# Reshaping a nanobody against an iron-type alcohol dehydrogenase domain

The surface covered by this nanobody was a mixed patch of helix, strand and loop, where acidic side chains lay among basic and hydrophobic ones. It belonged to an iron-type alcohol dehydrogenase/glycerol dehydrogenase GldA domain-containing protein, of which the sequence below may be a single domain.

Target: MLELGLHTAVYRYDTCRAMAADLKVREDDVLVTNRYIYGSYFENLDLPCQVLLKDDYDDGEPTDEVVEAIHRDMMECPKRIIAVGGGAILDVAKFLSLKECVPLTDLFDGTVQPCKGSELIMVPSTCGTGSEVTNVAVVSLVTRQVKKGLAHEALYADRAVLIPELLQALPLEVLPVVQAI

Starting nanobody: DVQLVESGGGLVQPGGSLRLSCAASGRTPRLNIMGWFRQAPGKAREFVVAIRRRGSTEDAVSLEGRFTISRDNAKNTVYLQINSLRPEDTAVYYCASPKYISKGGIYEEEGYDYWGQGTLVTVSS

Backbone model:
């Protein structure tokens, strides 16, 4: 029986700046996001953390190749992973937060048991995805030509963070669909 | 917002060694890849070697292991050790870094956004 929603604390900040200040972002943190969000809300904050931009690797749905490429660039043993984006970025960050995720297929084969390695803070940029509070991450296994989900308690975010400034900045072509917030 | 400054170039005899340095300043904690290029007189600028934040390296095949790159993330500095110098190693050596990590662009100068001024290495007897 999965214990959904009991494992993730929900926070609210008015702005990305307010969140970054309260978290006291430091050199052993990693920010995972995309170029648009980084440029718009984080670049001018001069944060000391490592920044990894998913769209530097691929613009589509997450693949094991993308997760593993990002992991090769990520610092060893980050204290916290702060993921800001849509479901694809949030799902990538769930895998990156584990102690071991390379090769990714070992998690699906049961060779490696999922174990949390870093505190995971997830900040959705879209309404209604819910990925920030679930224990499920979906990825395409390229060499196996299949799309699979991993469900495990280690994939829960430690914090889900809602920031109205991100939700209000959605592209115009998306705004008519996103009405809940 | 990022500045790269090379140093350590000079005149050396064949068989000698040099260590080049590249110091980065500005918004440096976000520089995940640092690379070296060189340009010999009358030739196009060519890739030499690159290093990622975690220390993995990518080398040009033709350099036969004579070039060793290392990185000090605390100092935001990258080093290039060049051993067994040959006259054909005479070139201006440039430090470079991409603003964004680009898929597949690490070997081409077009994949790099920040460039140093270059440091001249001359190998002559």
């Amino acid at each position: 029986m999965l214990e959904l929603g009991l494992h993730t604390a929900v926070y609210r900040y008015d702005t990305c700046r307010a969140m970054a200040a309260d978290l006291k972002v430091r050199e052993d943190d990693v920010l995972v996001t995309n170029r648009y969000i980084y440029g718009s809300y984080f670049e001018n904050l001069d944060l000391p953390c490592q920044v990894l931009l998913k769209d530097d690797y691929d613009d589509g749905e997450p693949t094991d190749e993308v997760v593993e490429a990002i992991h090769r660039d990520m610092m060893e043993c980050p204290k916290r992973i702060i993921a800001v984006g849509g479901g694809a970025i949030l799902d990538v960050a769930k895998f990156l937060s584990l102690k071991e995720c390379v090769p990714l297929t070992d998690l699906f084969d049961g060779t490696v048991q999922p174990c949390k390695g870093s505190e995971l803070i997830m900040v959705p940029s879209t309404c209604g995805t819910g990925s920030e509070v679930t224990n499920v991450a979906v990825v395409s296994l390229v060499t196996r030509q299949v799309k699979k989900g991993l469900a495990h308690e280690a994939l829960y975010a430690d914090r889900a963070v809602l920031i109205p400034e991100l939700l209000q900045a959605l592209p115009l072509e998306v705004l008519p669909v996103v009405q809940a917030i | 917002d990022v500045q790269l400054v090379e140093s350590g170039g000079g005149l050396v005899q064949p068989g000698g060694s040099l260590r080049l340095s590249c110091a980065a300043s500005g918004r440096t904690p976000r520089l995940n890849i640092m690379g070296w290029f060189r340009q010999a007189p009358g030739k196009a600028r060519e890739f030499v070697v690159a290093i990622r934040r975690r220390g993995s390296t990518e080398d040009a095949v033709s350099l036969e292991g004579r070039f060793t790159i290392s990185r000090d993330n605390a100092k935001n500095t990258v080093y290039l050790q060049i051993n067994s110098l040959r006259p054909e190693d005479t070139a201006v050596y440039y430090c470079a870094s991409p603003k964004y990590i680009s898929k597949g662009g690490i070997y081409e100068e077009e994949g790099y956004d920040y460039w140093g001024q270059g440091t001249l290495v001359t190998v002559s007897s």

Every structure and every change in binding was computed, and nothing was measured at the bench. Residues were numbered sequentially along each chain, without an antibody numbering scheme. Each mutant was built on and compared with the reference, the best design up to that point. The first reference was the starting nanobody, which had no reliable placement on the target.

## 1. N32T

The binder's Asn32, in CDR1, became threonine; without a dependable starting pose, its contacts were unknown. The mutant was classified as affinity-enhancing in the prediction and became the reference. Thr32 rested against the target's Asp73. Threonine branches at the beta carbon, which may have steadied the loop while providing a compact packing surface.

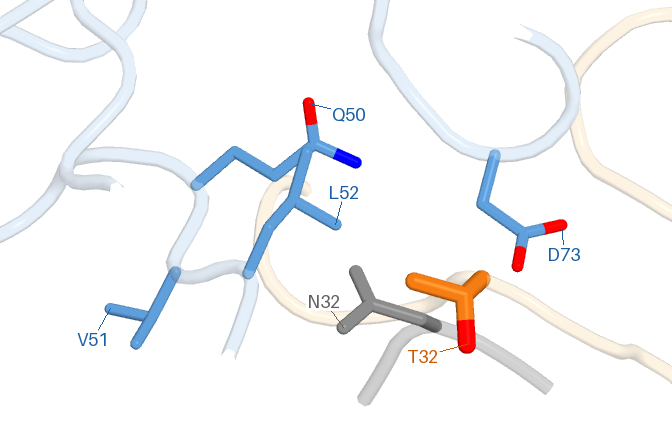
N32T near the target's Gln50, Val51, Leu52 and Asp73, with the old side chain gray, the new one orange and target residues blue. Each close-up shows one of several predicted models, with close polar atoms joined by dashes; only those that persist from model to model count as bonds in the text.

## 2. R53G

Arg53 in CDR2, which lay against the target's Asp73 and Met75, became glycine. Swapping in R53G gave a much weaker predicted binder, and the reference stood. The mutant had no well-defined pose. In this sequence context, losing the side chain's packing and loosening the backbone may both have been costly.

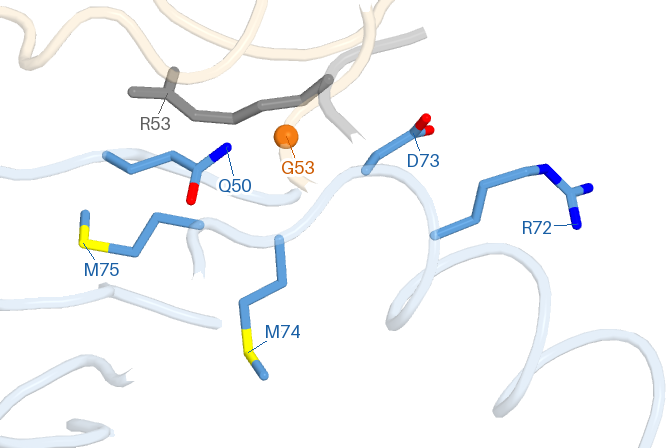
R53G beside the target's Gln50 and Arg72 to Met75.

## 3. P29V

Valine replaced CDR1's Pro29, which touched the target's Glu27. P29V probably left the binder holding the target far less tightly, according to the prediction, and was dropped. No reliable pose remained. Valine is similar in size but lacks the ring that restrains proline's backbone, so loop shape was a plausible cause.

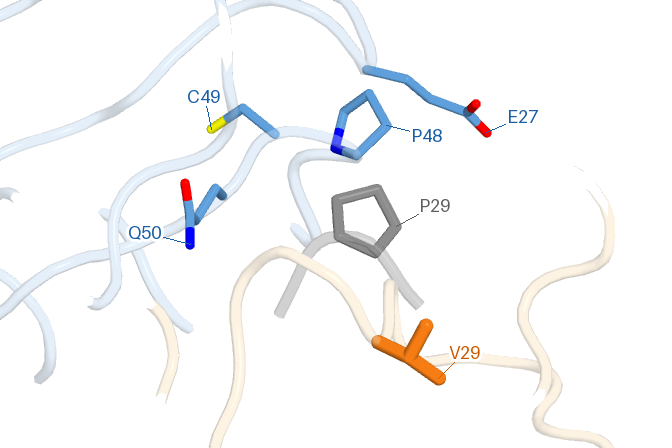
P29V laid onto the reference pose, near the target's Glu27, Pro48, Cys49 and Gln50.

## 4. Y100D

Tyr100 in CDR3, which hydrogen-bonded to the target's Glu43 and packed against its Leu53, became aspartate. For predicted binding, Y100D was strongly detrimental, so tyrosine stayed. The mutant could not be placed with confidence. It likely suffered from trading an aromatic ring for a negative charge beside a leucine and a glutamate.

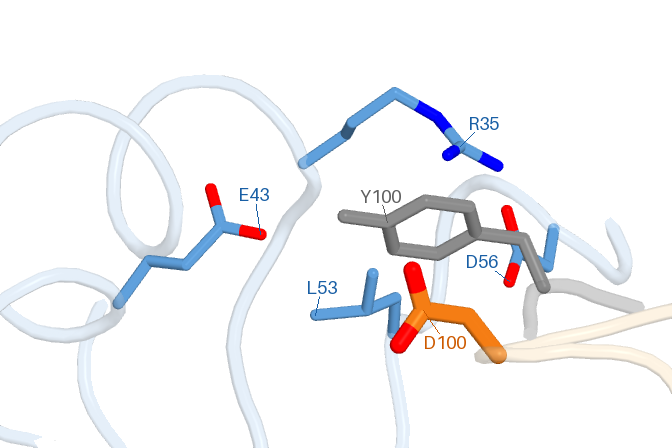
Y100D laid onto the reference pose, among the target's Arg35, Glu43, Leu53 and Asp56.

## 5. T32Q

The binder's Thr32, resting on the target's Asp73, became glutamine. The expected effect on affinity was strongly detrimental, and threonine was kept. The pose became uncertain. Like the original asparagine, glutamine is an amide without a beta branch, which suggested that this position preferred a compact, branched shape.

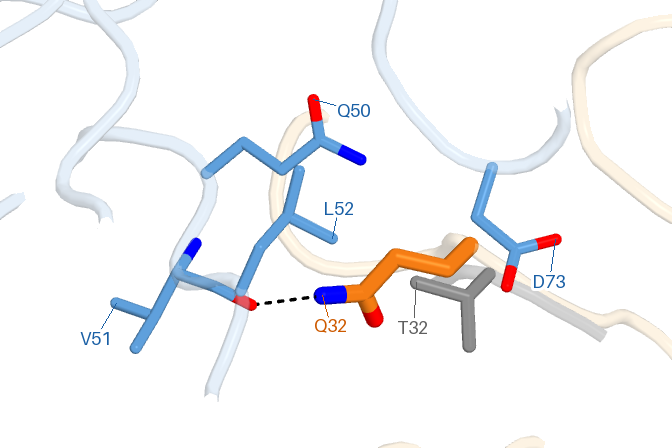
T32Q near the target's Gln50, Val51, Leu52 and Asp73.

## 6. K99M

Methionine replaced Lys99, a CDR3 residue that formed a salt bridge with the target's Glu43. K99M disfavored binding in the prediction and was set aside. No trustworthy pose emerged. Methionine keeps much of lysine's length but none of its charge, pointing to the ion pair as the useful feature.

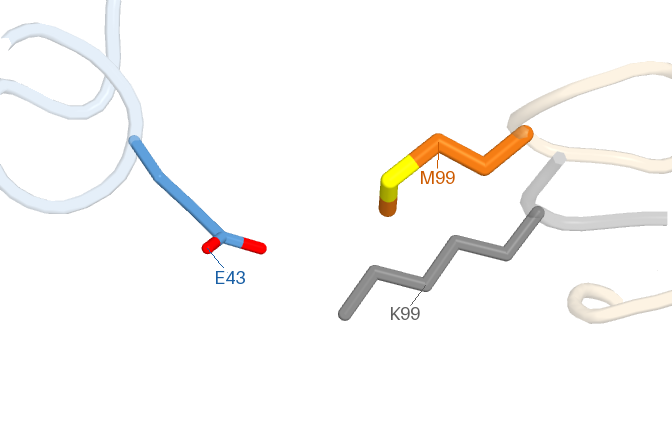
K99M next to the target's Glu43.

## 7. R54D

Arg54 in CDR2 became aspartate. The arginine had hydrogen-bonded to the backbone of the target's His71, Met74 and Met75, packed against His71, Arg72 and Glu76, and paired its own backbone with that of Arg72. The mutant was classified as strongly affinity-reducing in the prediction and was discarded.

It lacked a settled pose. Arginine can donate hydrogen bonds to several backbone carbonyls at once, whereas aspartate is short, cannot donate them when charged, and was probably repelled by the target's Glu76.

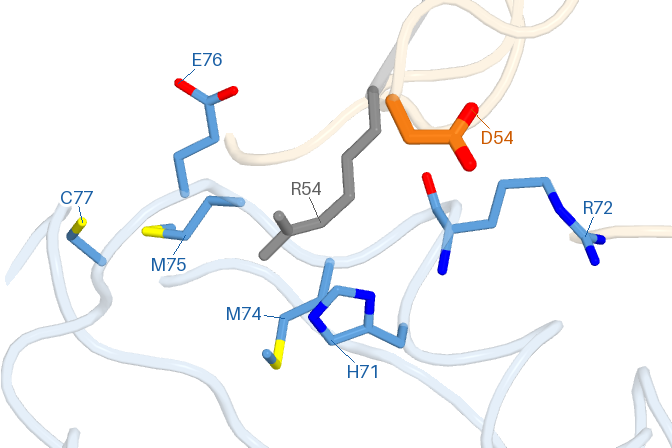
R54D laid onto the reference pose, by the target's His71, Arg72 and Met74 to Cys77.

## 8. Y100F

The binder's Tyr100, hydrogen-bonded to the target's Glu43 and touching its Leu53, became phenylalanine. With Y100F swapped in, the binder was predicted to be stronger, and it became the reference. Phe100 gave up the hydrogen bond but nestled against the target's Tyr38, Val51 and Leu53. Read alongside Y100D, this suggested that the ring mattered and that the hydrophobic patch suited it better without a hydroxyl.

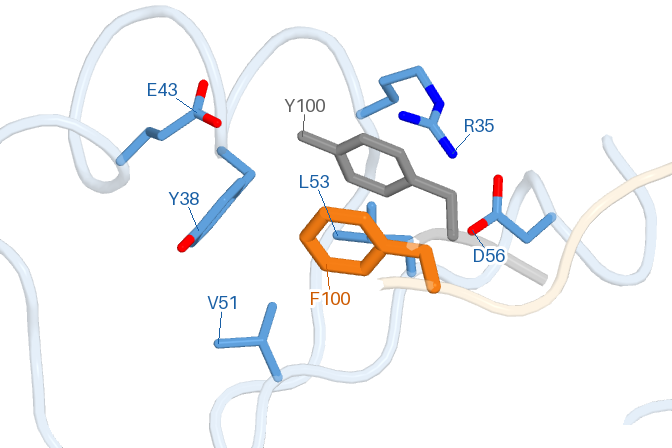
Y100F among the target's Arg35, Tyr38, Glu43, Val51, Leu53 and Asp56.

## 9. P29V

With Phe100 in place, the binder's Pro29, still touching the target's Glu27, was changed to valine. The prediction was that this probably made binding far looser, and proline was retained. The pose was again unresolved, so the change in CDR3 apparently could not offset the disturbance in CDR1.

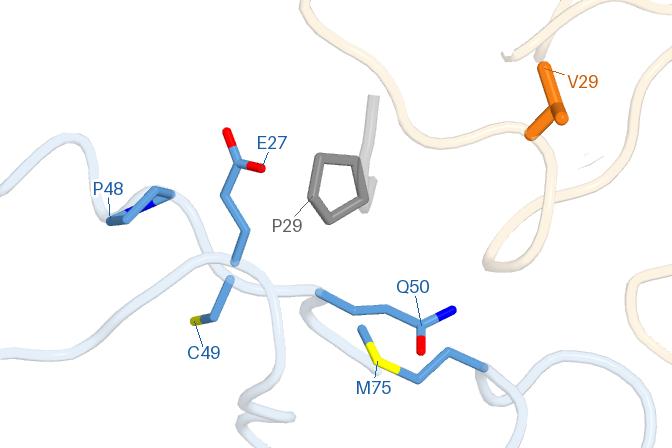
P29V laid onto the reference pose, near the target's Glu27, Pro48 to Gln50 and Met75.

## 10. R53G, S56P and E58D

Three CDR2 residues changed together. Arg53 had packed against the target's Asp73 and Met75, Ser56 had only grazed the target's Arg72, and Glu58 had no lasting contact. As far as predicted binding went, the combination was beneficial, and all three substitutions entered the reference.

Gly53 formed a backbone-to-backbone hydrogen bond with the target's Arg72, while Pro56 and Asp58 made no persistent contact. CDR1 also rearranged. The binder's Arg27 left the target's Asp46 and Pro48, Pro29 moved from the target's Glu27 to Val51, and Arg30 gained hydrogen bonds to the backbone of the target's Glu27 and Cys49.

R53G alone had fared poorly in mutant 2, so its effect seemed to depend on context. Pro56 may have stiffened the loop, but Asp58 and Phe100 were also new since then, and no single substitution could be credited.

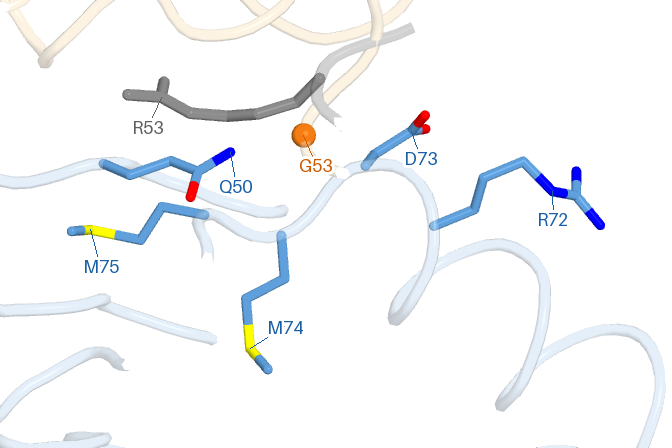
R53G beside the target's Gln50 and Arg72 to Met75.

## 11. R30Y, R52M and G53Q

These substitutions spanned CDR1 and CDR2. Arg30 had hydrogen-bonded to the backbone of the target's Glu27, Pro48 and Cys49 and packed against Cys49, Gln50 and Met75. Arg52 had leaned on the target's Arg72 and formed a salt bridge with Asp73, while Gly53 had bonded to Arg72's backbone. The expected effect on affinity was severely detrimental, and the reference was unchanged.

No credible pose was found. Removing two positive charges near acidic target residues could explain this, as could crowding at position 53; the effects were inseparable.

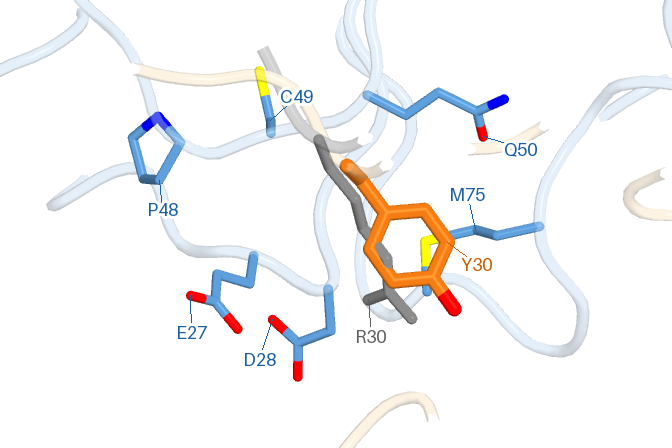
R30Y laid onto the reference pose, near the target's Glu27, Asp28, Pro48 to Gln50 and Met75.

## 12. P29V

The binder's Pro29, now lying against the target's Val51, became valine. The substitution strongly disfavored predicted binding and was not kept. The pose shifted and Val29 found no steady partner. The binder's Leu31 gained a hydrogen bond to the target's Gln50 and packing against Gln50 and Met75, but Arg30 lost its hold on the target's Cys49 and Met75. Proline thus seemed to help position its neighbor.

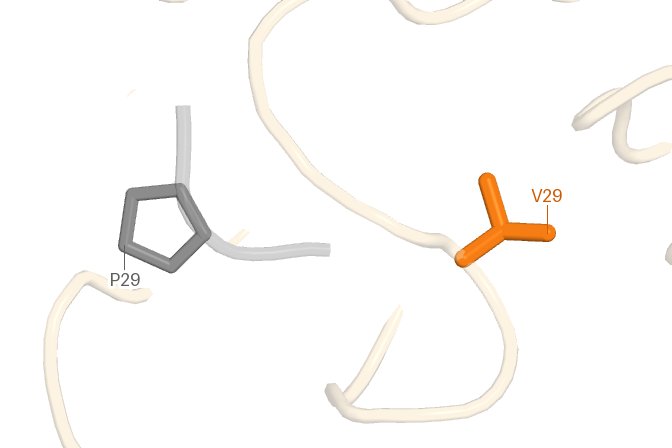
P29V with the old binder laid onto the new pose, where no target residue was near enough to draw.

## 13. T32P, R52H and G53R

This mutant altered Thr32, which hydrogen-bonded to the target's Gln50 and packed against Gln50 and Met75. It also altered Arg52, which touched the target's Arg72 and ion-paired with Asp73, and Gly53, the backbone partner of Arg72. Its predicted classification was strongly affinity-reducing, and it was rejected.

Several new contacts nevertheless formed. Pro32 touched the target's Asp73, and His52 hydrogen-bonded to Arg72 and Asp73. Arg53 packed against the target's Asp73 and Met75 and made a salt bridge with Glu76, which also bonded to the binder's Asn73. However, Pro29 left the target's Val51 and Arg30 left its Cys49. The gains may not have repaid this CDR1 disruption and the lost Arg52 salt bridge, though no one substitution could be blamed.

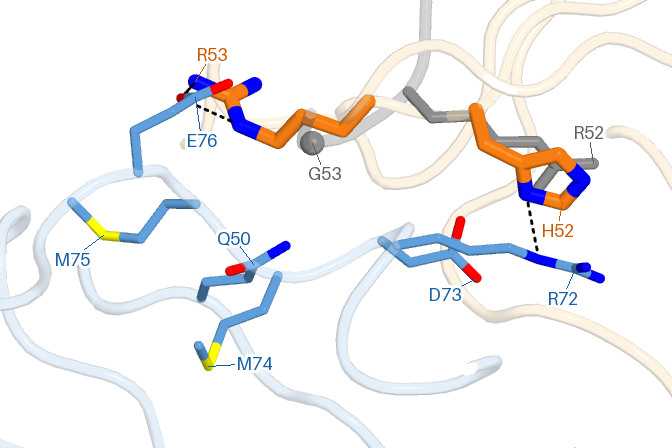
G53R and R52H near the target's Gln50 and Arg72 to Glu76.

## 14. T32I

Isoleucine replaced the binder's Thr32, which hydrogen-bonded to the target's Gln50 and packed against Gln50 and Met75. Swapping in T32I gave a stronger predicted binder, which became the reference. Ile32 kept both packing partners without the hydrogen bond. It preserved the beta branch that asparagine and glutamine lacked, and its larger nonpolar surface probably suited the methionine.

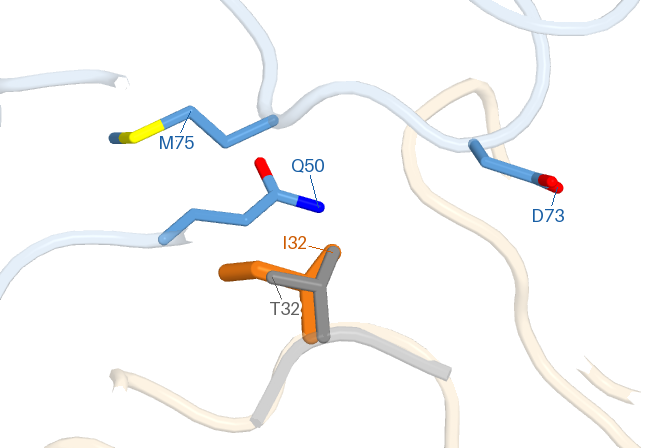
T32I among the target's Gln50, Asp73 and Met75.

## 15. R30Y, I33R and K99R

Two CDR1 positions and one in CDR3 changed. Arg30 had hydrogen-bonded to the backbone of the target's Glu27, Pro48 and Cys49 and packed against Glu27 and Cys49. Ile33 had touched the target's Asp73, and Lys99 had ion-paired with its Glu43. Together the substitutions probably left binding far less tight, by the prediction, and none was adopted.

The mutant had no convincing pose. R30Y, shared with mutant 11, was a suspect because tyrosine lacks arginine's charge and flexibility, but it was never tested alone.

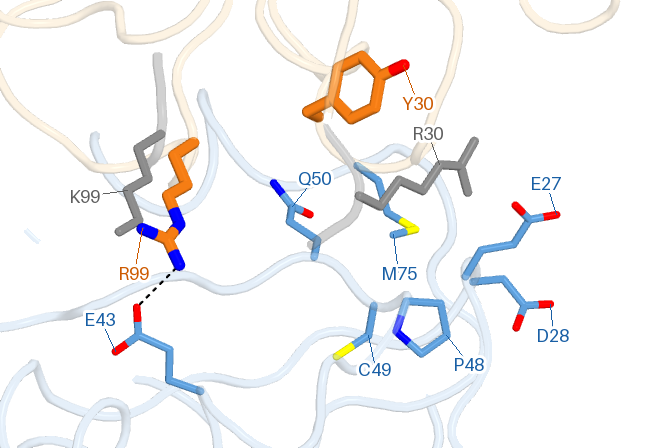
R30Y and K99R near the target's Glu27, Asp28, Glu43, Pro48 to Gln50 and Met75.

## 16. P29V

With Ile32 present, valine replaced the binder's Pro29, which packed against the target's Val51. For predicted binding this was strongly detrimental, and the reference stood. Val29 had no stable contact, Arg30 again lost the target's Cys49, and the binder's Ile101 traded the target's Asp56 for Asp73. The recurring loss at Arg30 supported a loop-shaping role for proline.

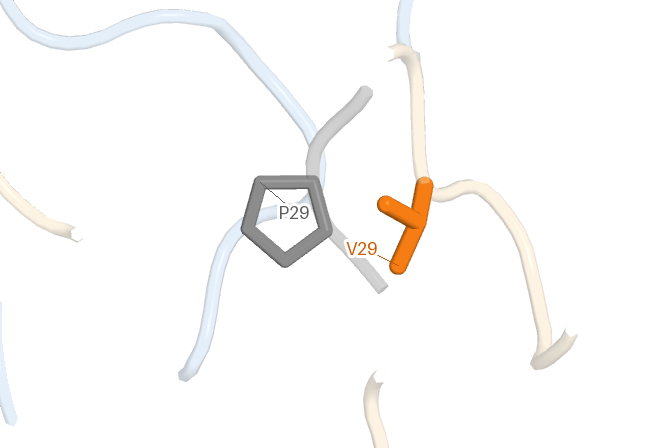
P29V with the old binder laid onto the new pose, with no target residue close enough to show.

## The resulting nanobody

Mutant 14 was the best design overall. It differed from the start by N32I, R53G, S56P, E58D and Y100F, had a confidently modelled interface, and was predicted to bind far better.

Final sequence: DVQLVESGGGLVQPGGSLRLSCAASGRTPRLIIMGWFRQAPGKAREFVVAIRGRGPTDDAVSLEGRFTISRDNAKNTVYLQINSLRPEDTAVYYCASPKFISKGGIYEEEGYDYWGQGTLVTVSS

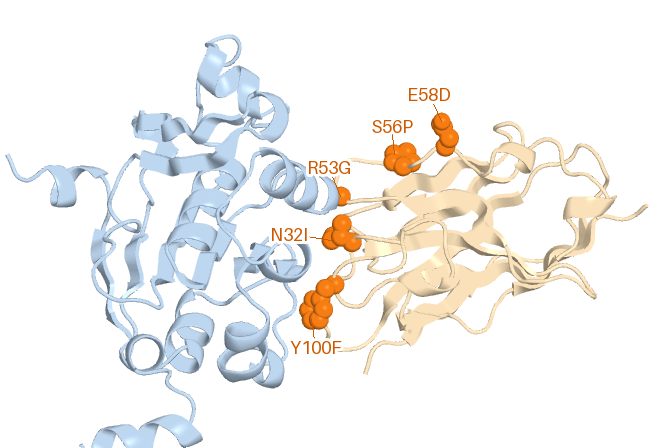
The whole final complex, with the target pale blue, the binder pale orange and side chains that differ from the start as orange spheres.

## What the predictions favored on this surface

In CDR1, the predictions favored proline at 29 against the target's Val51 and a beta-branched, preferably hydrophobic residue at 32 against the target's Gln50 and Met75. Arg30 held the target's backbone at Glu27, Pro48 and Cys49, and Ile33 touched its Asp73, although neither binder position was tested alone.

In CDR2, they favored arginine at 54, bonded to the target's backbone at His71, Met74 and Met75. Arg52, also never changed alone, paired with the target's Asp73 despite lying near its like-charged Arg72. Glycine at 53 was favored only in the design that also carried Pro56, Asp58 and Phe100.

In CDR3, they favored a positive charge at 99 for the target's Glu43 and a nonpolar aromatic ring at 100 for its Tyr38, Val51 and Leu53. The untested Ile101 lay against the target's Asp56 and Tyr57, and Lys103 formed a salt bridge with that aspartate, close to the target's Arg35.

The predictions disfavored aspartate at 54 or 100, an uncharged methionine at 99, amides at 32 and valine at 29. Side-chain hydrogen bonds at 32 and 100 could be traded for hydrophobic packing, whereas mutants that loosened CDR1 from the target's Cys49 fared poorly even when they gained contacts elsewhere.